The target is SdhE, an assembly factor from Gammaproteobacteria that helps attach FAD to succinate dehydrogenase. Its site is a mostly helical surface with a short loop, where arginines lie among tryptophans, leucines and aspartates.

Target sequence: MEPDSRTRWRCRRGMLENDWLLGQFLAQGYAQLDQEGRDAFERLLDYPDNVLLDVVMGRQTTVDDGIARLVPAIRAAAQAAPAP

The binder is an antibody Fv with a heavy chain (HC) and a light chain (LC).

Starting design: VH: QVQLQQSGPRLVRPSQTLSLTCAISGDSVNAEGVEWSWIRQSPSRGLEWLGRTAYRSTWRNDYAVSVKSRITVNPDTSRNQFTLQLNSVTPEDTALYYCARINAEDDAFDIWGQGTLVTVSS VL: QSALTQPASVSGSPGQSITISCTGTSSDGGIMYPVSWYQQHPDKAPKVLLYEDSERPSGVSSRFSGSKSGNTASLTISGLQAEDQADYHCSSYAIILGEVFGGGTKLTVL

Modelled complex:
């Protein structure tokens, strides 16, 4: 299921590293999410920018199991993308 | 409905600051789910997005790399407007300047101001 | 650098259909964000014609349609009319560049 415009808009945060990680995941991984994964992704987007980055980069753990399961896919999408 | 009315000087000298204002009616500069942008147009470069301001719990700004060192976009809730300041202008900044709204539902510039032709010349 | 490439000009006769292309090129993966299209008559501000690749705002004629396949978005104008003579711009989002516009296409109705 492709992301809607509001989800795309929420992924544009004005912080280059987060914008890159989220943008690549929208392009390469989001469509494979089931509803639980999409709900968890929306909860990840509720995190402040510094927390979101630290969770995705593995510098901080999250108690949200749904978000934790997304992290590998988000990192994989960013690693597969051409460098900026 | 929603209208954007631009104002500001049309002639600016090199090295000065270009300042433009976009007044909003029918919507609020701090409205949820919209962003307020400046775009310019020249014969040589076509349409060029310069930057935006948006209220998302706090004010957030984002600027094009080409002007990031010289640009500021400021919202003003008391006057319901937003401004462009572009420092240290050169003749290459001569262009027709537009303000525009992005609607998050559509991810498109759905409302545009009337345009202000700014000439940078000595 | 990522850019959206449009033909500089296209032409058609009244009643014909024409198509304007918008192609992403680059390391940012081409056009992975939705494309919007704008019509601009001389001395006027651009006006949104299509968004989300193919959606029409209220008040835009069904003669305007859009599609996107791979790295190319297309605007098609059917039943060409004299008032369609204008400049047409595509726009999308690129992660590094922000909002980007194509170079624009001048449509002449002959």
């Amino acid at each position: 299921m492709e992301p809607d415009s509001r989800t795309r808009w929420r992924c544009r945060r004005g912080m280059l590293e987060n914008d890159w990680l989220l943008g690549q995941f929208l392009a390469q991984g989001y469509a494979q999410l089931d509803q639980e994964g999409r709900d968890a992704f929306e909860r990840l987007l509720d995190y402040p920018d510094n927390v979101l980055l630290d969770v995705v980069m593995g510098r901080q753990t999250t108690v949200d199991d749904g978000i934790a399961r997304l992290v590998p896919a988000i990192r994989a999408a960013a690693q597969a993308a051409p460098a900026p | 409905q929603v209208q954007l009315q631009q104002s500001g000087p049309r002639l600016v000298r090199p090295s000065q600051t270009l300042s433009l204002t976009c007044a909003i009616s029918g919507d609020s500069v701090n409205a949820e789910g919209v962003e307020w942008s400046w775009i310019r147009q020249s014969p040589s470069r076509g349409l060029e997005w310069l930057g935006r301001t948006a209220y998302r719990s706090t004010w957030r700004n984002d600027y094009a790399v080409s002007v990031k060192s010289r640009i500021t976009v400021n919202p003003d809730t008391s006057r319901n407007q937003f401004t462009l300041q572009l420092n240290s202008v050169t003749p290459e900044d001569t262009a027709l300047y537009y303000c525009a709204r992005i609607n998050a539902e559509d991810d498109a510039f759905d409302i545009w101001g009337q345009g202000t032709l700014v000439t940078v010349s000595s | 650098q990522s850019a959206l490439t449009q033909p500089a000009s296209v032409s058609g006769s009244p009643g014909q259909s024409i198509t304007i292309s918008c192609t992403g090129t680059s390391s940012d993966g081409g056009i992975m964000y939705p494309v919007s299209w704008y019509q601009q008559h001389p001395d006027k501000a651009p006006k949104v014609l299509l968004y989300e690749d193919s959606e029409r705002p209220s008040g835009v004629s069904s003669r305007f349609s859009g599609s996107k396949s791979g790295n190319t978005a297309s605007l098609t104008i059917s039943g060409l009319q004299a008032e369609d003579q204008a400049d047409y711009h595509c726009s999308s989002y690129a992660i590094i560049l922000g909002e980007v516009f194509g170079g624009g296409t001048k449509l002449t109705v002959l």

Numbering runs sequentially along each chain, and residues without an HC or LC label belong to SdhE. All structures and outcomes here are computed predictions, with no affinity measurements behind them. Each step alters the working design, meaning the best variant so far.

## Step 1: LC position 33

What happens on changing LC tyrosine 33 to phenylalanine, in CDR-L1?

Prediction: The variant is predicted to bind better and becomes the working design. The tyrosine rests against target Arg8, while the phenylalanine also reaches Gly23 and Leu26. Removing the hydroxyl may let the ring settle into this largely nonpolar patch. Elsewhere, target Ser5 trades its hydrogen bond with LC Glu52 for bonds to the backbone of HC Ala104 and HC Glu105, and LC Ile95 shifts from target Asp19 to Gln24.

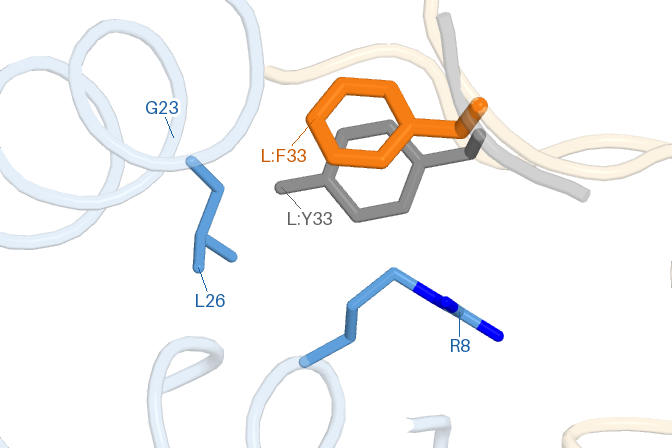
LC tyrosine 33 (gray) to phenylalanine (orange), with target Arg8, Gly23 and Leu26 in blue. These views use one predicted model apiece and draw its polar contacts as dashes; some don't hold up in repeat predictions, and the text doesn't count them.

## Step 2: HC position 56

How does changing HC arginine 56 to tyrosine, in CDR-H2, affect the design?

Prediction: It is a far poorer predicted binder, so the arginine stays. That arginine lies against target Trp9 and hydrogen-bonds to the backbone of Trp9 and Arg12. The variant cannot be placed reliably on SdhE, but a rigid phenol probably lacks the flexible reach those bonds require.

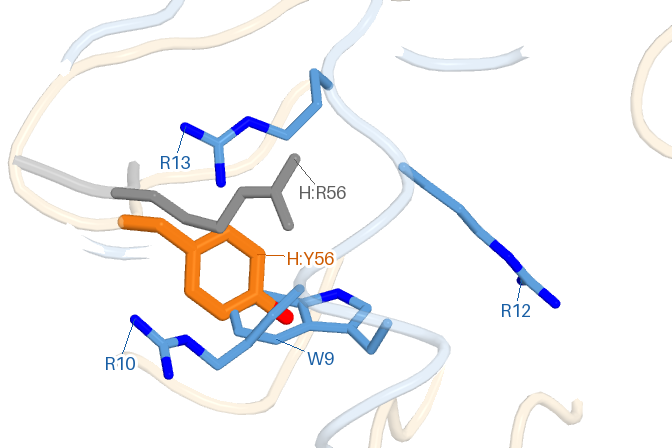
HC arginine 56 to tyrosine, overlaid on the earlier design's pose, with target Trp9, Arg10, Arg12 and Arg13.

## Step 3: LC position 93

What comes of changing LC tyrosine 93 to aspartate, in CDR-L3?

Prediction: The variant underperforms badly in silico and is dropped. The tyrosine sits against target Arg12, and the aspartate version yields no dependable model of the complex. Although an acid might seem a natural partner for arginine, the broad aromatic face appears more useful here.

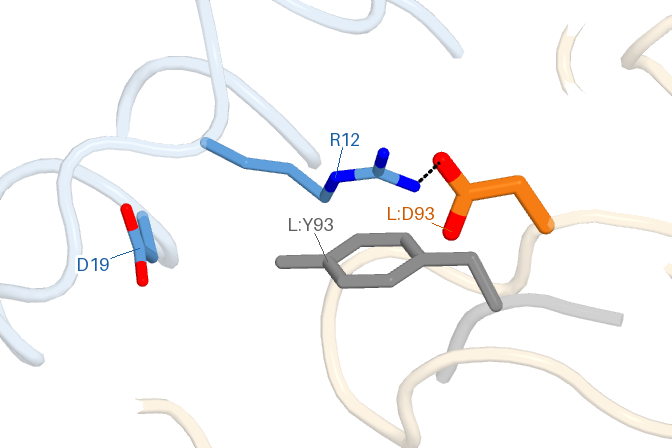
LC tyrosine 93 to aspartate, with target Arg12 and Asp19.

## Step 4: LC position 33

What is the effect of changing LC phenylalanine 33 to arginine?

Prediction: The design is predicted to bind far worse, and phenylalanine remains. The ring contacts target Arg8, Gly23 and Leu26, whereas the variant's placement is uncertain. A positive charge beside Arg8 would plausibly be repelled.

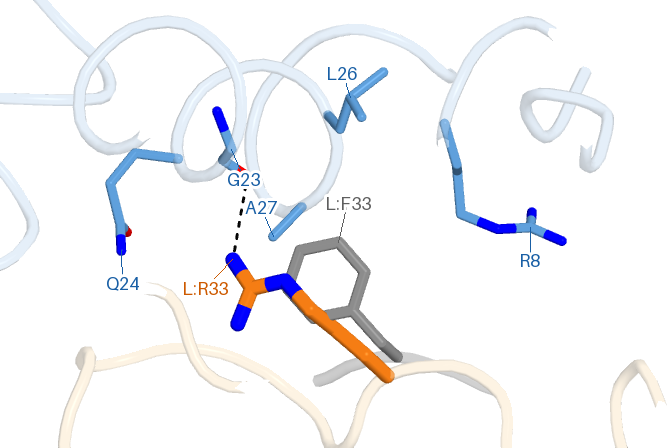
LC phenylalanine 33 to arginine, with target Arg8, Gly23, Gln24, Leu26 and Ala27.

## Step 5: HC position 56

What follows from changing HC arginine 56 to glutamate?

Prediction: This is a much poorer predicted binder and is set aside. No trustworthy arrangement of the complex emerges. Arginine can donate hydrogen bonds to the backbone at target Trp9 and Arg12, which a charged carboxylate cannot do. That loss may outweigh any attraction to the nearby target arginines.

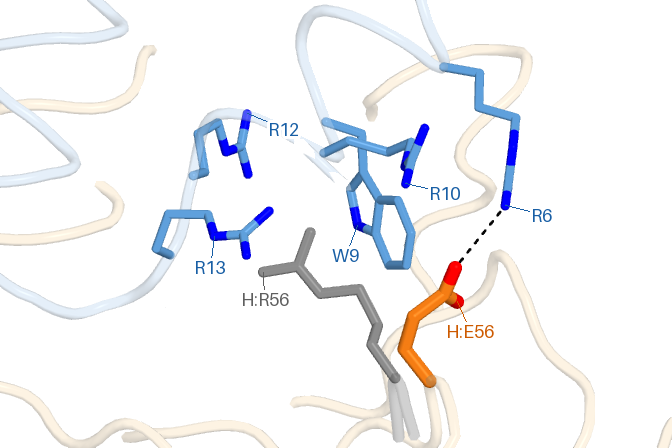
HC arginine 56 to glutamate, with target Arg6, Trp9, Arg10, Arg12 and Arg13.

## Step 6: LC position 52

How does the design respond to changing LC glutamate 52 to tyrosine, in CDR-L2?

Prediction: It underperforms by a wide margin in silico, so glutamate is retained. In the working design, this acid forms a salt bridge with target Arg8. The tyrosine's contacts cannot be assigned with confidence, but a bulky neutral ring would forfeit that charge pairing.

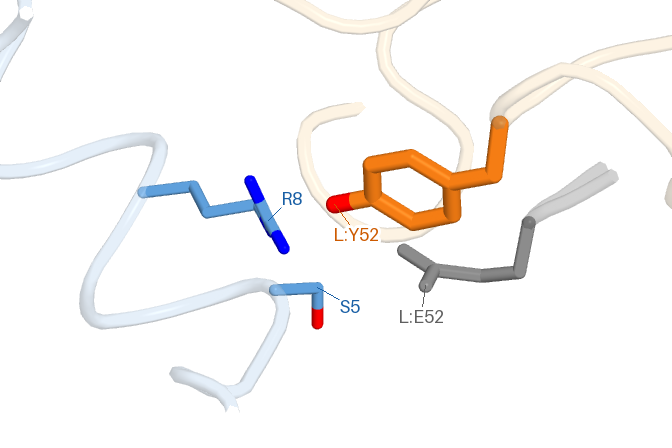
LC glutamate 52 to tyrosine, with target Ser5 and Arg8.

## Step 7: HC position 56

What about changing HC arginine 56 to serine?

Prediction: The variant is predicted to bind much worse and is not kept. Its position on SdhE is unresolved. Serine is probably too short to cover target Trp9 or reach the backbone there and at Arg12. With aromatic, acidic and small replacements all faring poorly, arginine's combination of length and hydrogen-bond donors seems to matter.

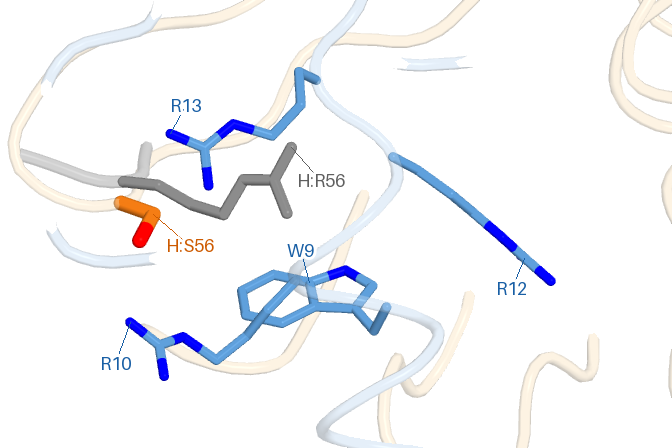
HC arginine 56 to serine, overlaid on the earlier design's pose, with target Trp9, Arg10, Arg12 and Arg13.

## Step 8: HC position 107

What does changing HC aspartate 107 to glutamine do in CDR-H3?

Prediction: It gives a far poorer predicted binder, leaving the working design unchanged. The aspartate makes salt bridges with target Arg8 and Arg12. No reliable complex is obtained with glutamine, which suggests that a neutral polar group cannot stand in for the negative charge.

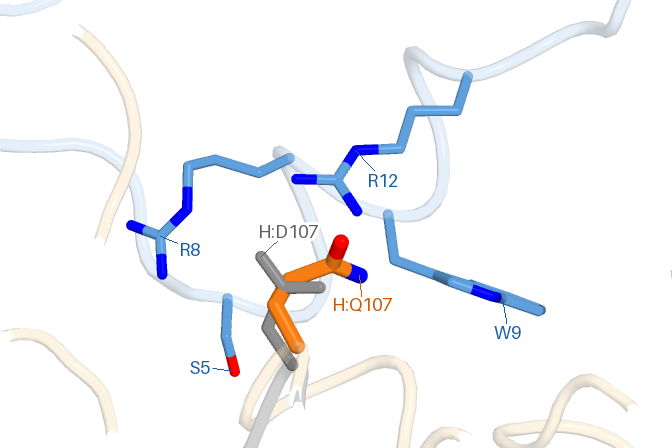
HC aspartate 107 to glutamine, overlaid on the earlier design's pose, with target Ser5, Arg8, Trp9 and Arg12.

## Step 9: HC position 105

What comes of changing HC glutamate 105 to aspartate, also in CDR-H3?

Prediction: The variant outperforms the working design in silico and replaces it. Both residues hydrogen-bond to target Ser5 through their backbone, but aspartate adds a salt bridge with Arg6. The shorter side chain apparently positions the same charge more usefully, although LC Ile96 loses touch with target Leu16.

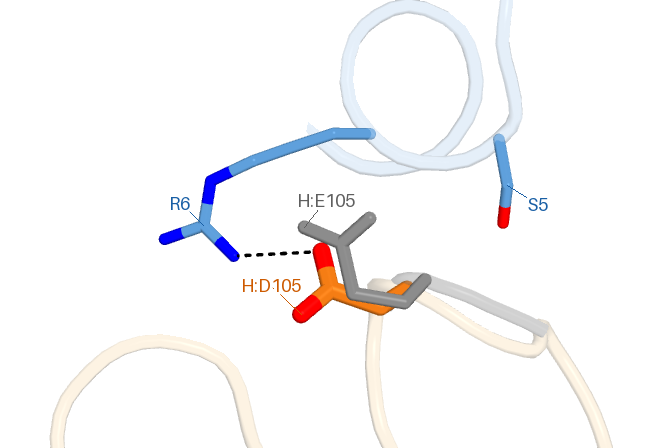
HC glutamate 105 to aspartate, with target Ser5 and Arg6.

## Step 10: HC position 54

How does changing HC alanine 54 to aspartate, in CDR-H2, turn out?

Prediction: The design is predicted to bind worse, so alanine stays. Neither residue touches SdhE consistently, so the effect may be indirect. HC Arg56 loses its hydrogen bond to the target Trp9 backbone and its contact with Arg10, and HC Asp62 leaves target Gly14. New contacts of HC Ala104 with target Arg6 and LC Met32 with target Trp20 do not seem to compensate.

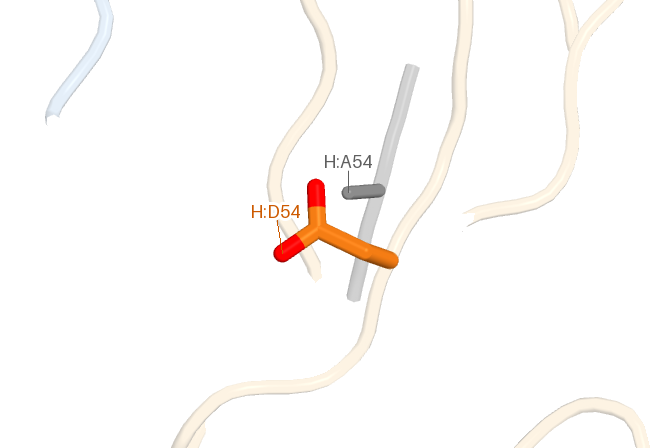
HC alanine 54 to aspartate, with no target residue near enough to draw.

## Step 11: HC position 107

What happens on changing HC aspartate 107 to lysine?

Prediction: The variant heavily underperforms in silico and is discarded. The aspartate pairs with target Arg12 in the current working design, while the lysine version has no dependable placement. Like glutamine, lysine removes the negative charge, and it may add repulsion as well.

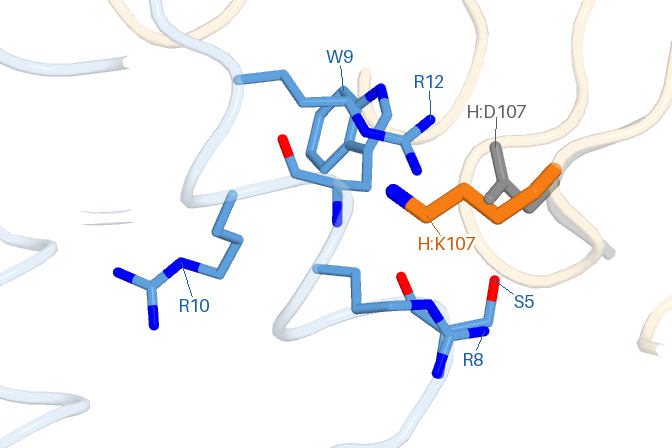
HC aspartate 107 to lysine, overlaid on the earlier design's pose, with target Ser5, Arg8, Trp9, Arg10 and Arg12.

## Step 12: HC position 103

What is the result of changing HC asparagine 103 to serine, in CDR-H3?

Prediction: The result is a poorer predicted binder, and asparagine is kept. Neither side chain has a lasting contact with SdhE. However, the salt bridge from HC Asp105 to target Arg6 disappears, while LC Ile95 gains contact with target Asp19. The asparagine may help hold its loop in shape.

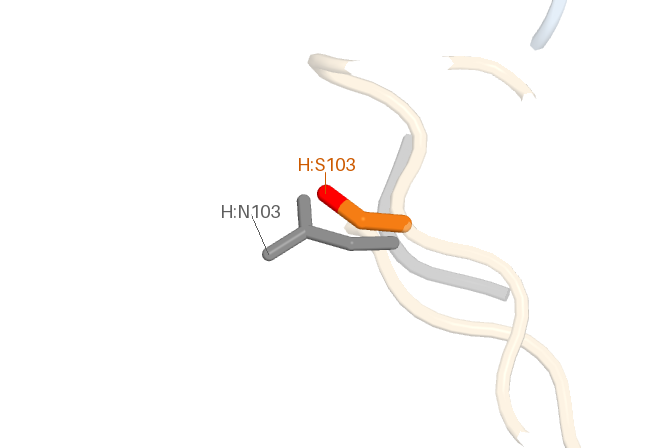
HC asparagine 103 to serine, with no target residue near enough to draw.

## Step 13: LC position 33

What follows from changing LC phenylalanine 33 to serine?

Prediction: The variant is predicted to bind about as well, and the working design keeps phenylalanine. Serine gives up the ring's contacts with target Arg8, Gly23 and Leu26 and forms no stable ones of its own. The contacts do not explain the tie. Avoiding an ill-fitting group may matter more here than filling the space.

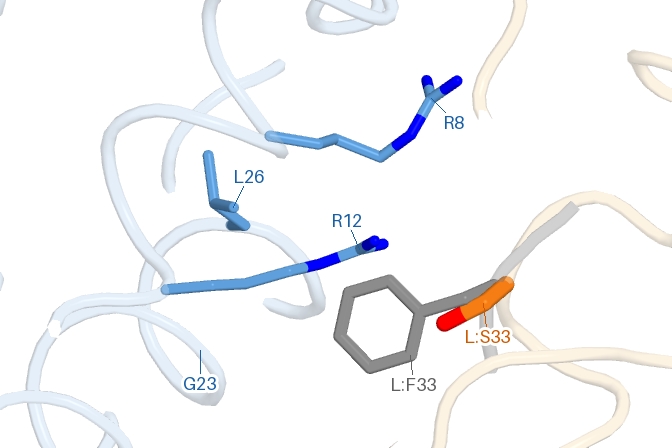
LC phenylalanine 33 to serine, with target Arg8, Arg12, Gly23 and Leu26.

## Step 14: HC position 32

How does changing HC glutamate 32 to glycine, in CDR-H1, affect the design?

Prediction: It is predicted to bind far worse, so the change is dropped. Glutamate forms a salt bridge with target Arg6, and glycine offers no persistent contact in its place. The backbone hydrogen bond from HC Ala104 to target Ser5 also goes, which suggests a looser hold on this end of the helix.

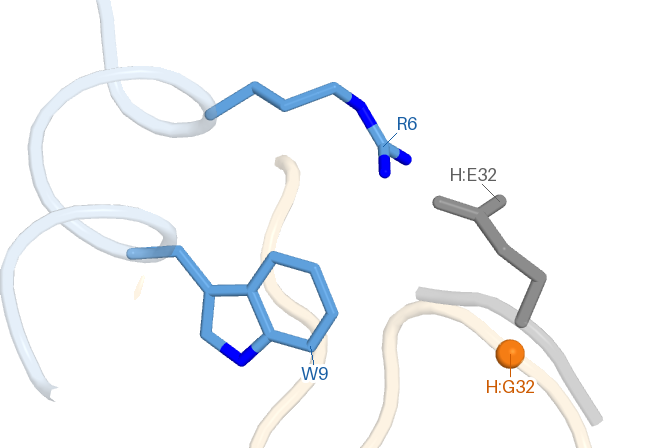
HC glutamate 32 to glycine, with target Arg6 and Trp9.

## Step 15: LC position 99

What does changing LC glutamate 99 to tryptophan do in CDR-L3?

Prediction: It produces a far better predicted binder, which becomes the working design. The glutamate has a salt bridge with target Arg12, whereas the tryptophan only grazes that residue. HC Ala104 gains contact with target Arg6 and LC Ile96 with target Leu16, while HC Arg56 loses its bond to the Arg12 backbone. These contacts do not readily explain so large a gain. The acid may be dispensable because HC Asp107 already pairs with Arg12, and the large ring may help seat the surrounding loops.

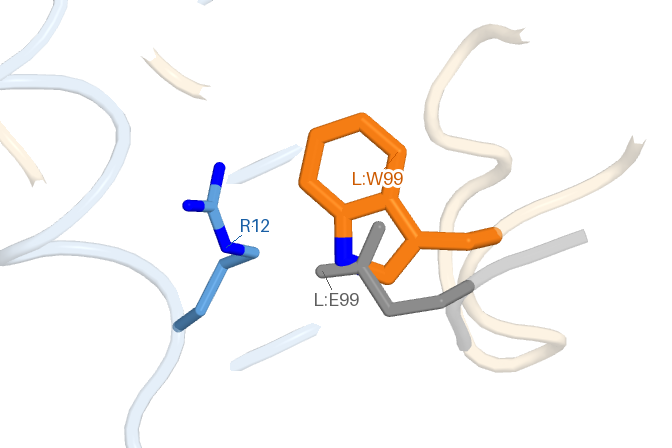
LC glutamate 99 to tryptophan, with target Arg12.

## Step 16: HC position 35

What about changing HC glutamate 35 to alanine, in CDR-H1?

Prediction: This variant underperforms in silico, and glutamate remains. The glutamate touches and hydrogen-bonds to target Trp9, and it forms a salt bridge with Arg12. Alanine keeps only the nonpolar contact with Trp9, so the missing polar interactions are a likely cause. Target Arg6 also loses its salt bridge with HC Glu32 and its close packing with HC Asp105.

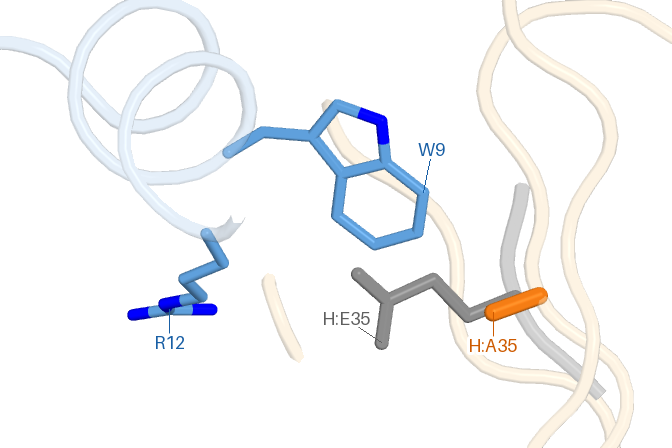
HC glutamate 35 to alanine, with target Trp9 and Arg12.

## Step 17: HC position 54

How does changing HC alanine 54 to aspartate turn out with LC Trp99 present?

Prediction: The two designs perform about equally in silico, so alanine stays. Alanine has no consistent target contact, and aspartate just brushes Trp9. HC Arg56 moves its hydrogen bond from the backbone of target Arg10 to that of Arg12, and no longer lies against Arg10 or near the like charge of Arg13. These shifts may cancel out. The contrast with step 10 suggests that a change's cost can depend on the rest of the design.

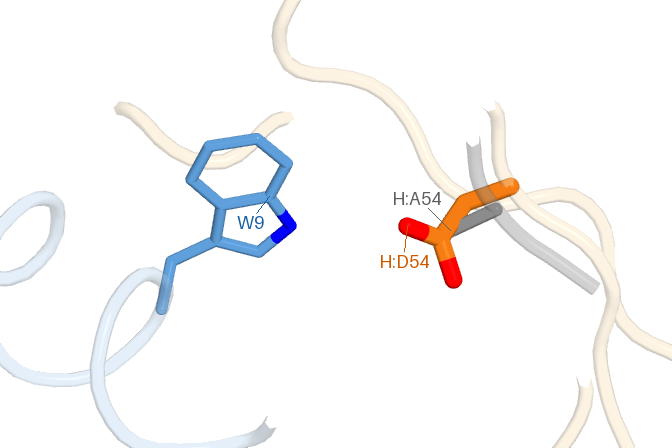
HC alanine 54 to aspartate, with target Trp9.

## Step 18: LC position 34

What is the effect of changing LC proline 34 to tryptophan, in CDR-L1?

Prediction: The variant is a much poorer predicted binder and is set aside. Both residues contact target Arg8, and tryptophan also reaches Pro3. Target Ser5 swaps its hydrogen bond with the HC Ala104 backbone for one with LC Glu52, while HC Arg56 leaves target Arg10 and Arg13 and bonds to the Arg12 backbone. Despite the added contact, the ring's bulk or the loss of proline's rigidity may disturb the fit.

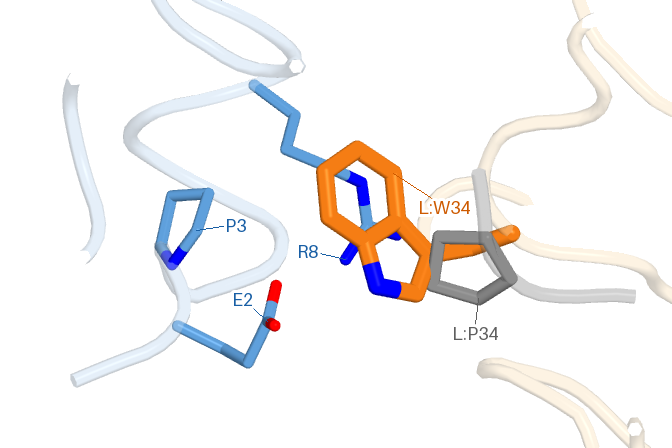
LC proline 34 to tryptophan, with target Glu2, Pro3 and Arg8.

## The resulting design

The best design overall comes from step 15. It combines LC tyrosine 33 to phenylalanine, HC glutamate 105 to aspartate and LC glutamate 99 to tryptophan. It is predicted to bind far better than the start, and its interface is modelled with confidence.

Final sequence: VH: QVQLQQSGPRLVRPSQTLSLTCAISGDSVNAEGVEWSWIRQSPSRGLEWLGRTAYRSTWRNDYAVSVKSRITVNPDTSRNQFTLQLNSVTPEDTALYYCARINADDDAFDIWGQGTLVTVSS VL: QSALTQPASVSGSPGQSITISCTGTSSDGGIMFPVSWYQQHPDKAPKVLLYEDSERPSGVSSRFSGSKSGNTASLTISGLQAEDQADYHCSSYAIILGWVFGGGTKLTVL

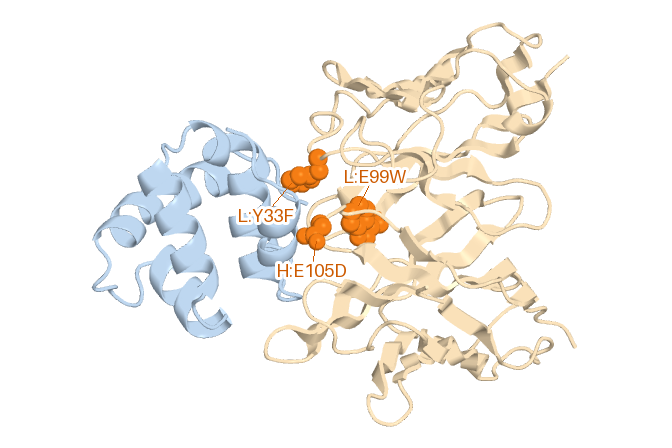
The whole final complex, with SdhE pale blue, the binder pale orange and side chains that differ from the start as orange spheres.

## What does SdhE want from a binder?

The predictions favor well-placed acids facing the target's arginines: HC Glu32 and HC Asp105 at Arg6, LC Glu52 and HC Asp107 at Arg8, and HC Glu35 and HC Asp107 at Arg12. Charge alone is an incomplete guide, however. Beside target Arg12, the aromatic LC Tyr93 and LC Trp99 are both strongly preferred to the acids compared with them. HC Arg56, a long hydrogen-bond donor that reaches the target backbone, beats every replacement tried despite its positive neighbors.

Nonpolar contacts complete the modelled interface, with LC Ile95 and LC Ile96 around target Trp20, though neither is varied. LC position 33 accepts phenylalanine or serine, while tyrosine is less favorable and arginine far less so.

The predictions argue against removing the acids at HC positions 32, 35 and 107 or LC position 52, and against putting a bulky tryptophan in place of LC Pro34. They also suggest caution at HC Asn103 and HC Ala54, where a change can weaken predicted binding without any lasting contact with the target.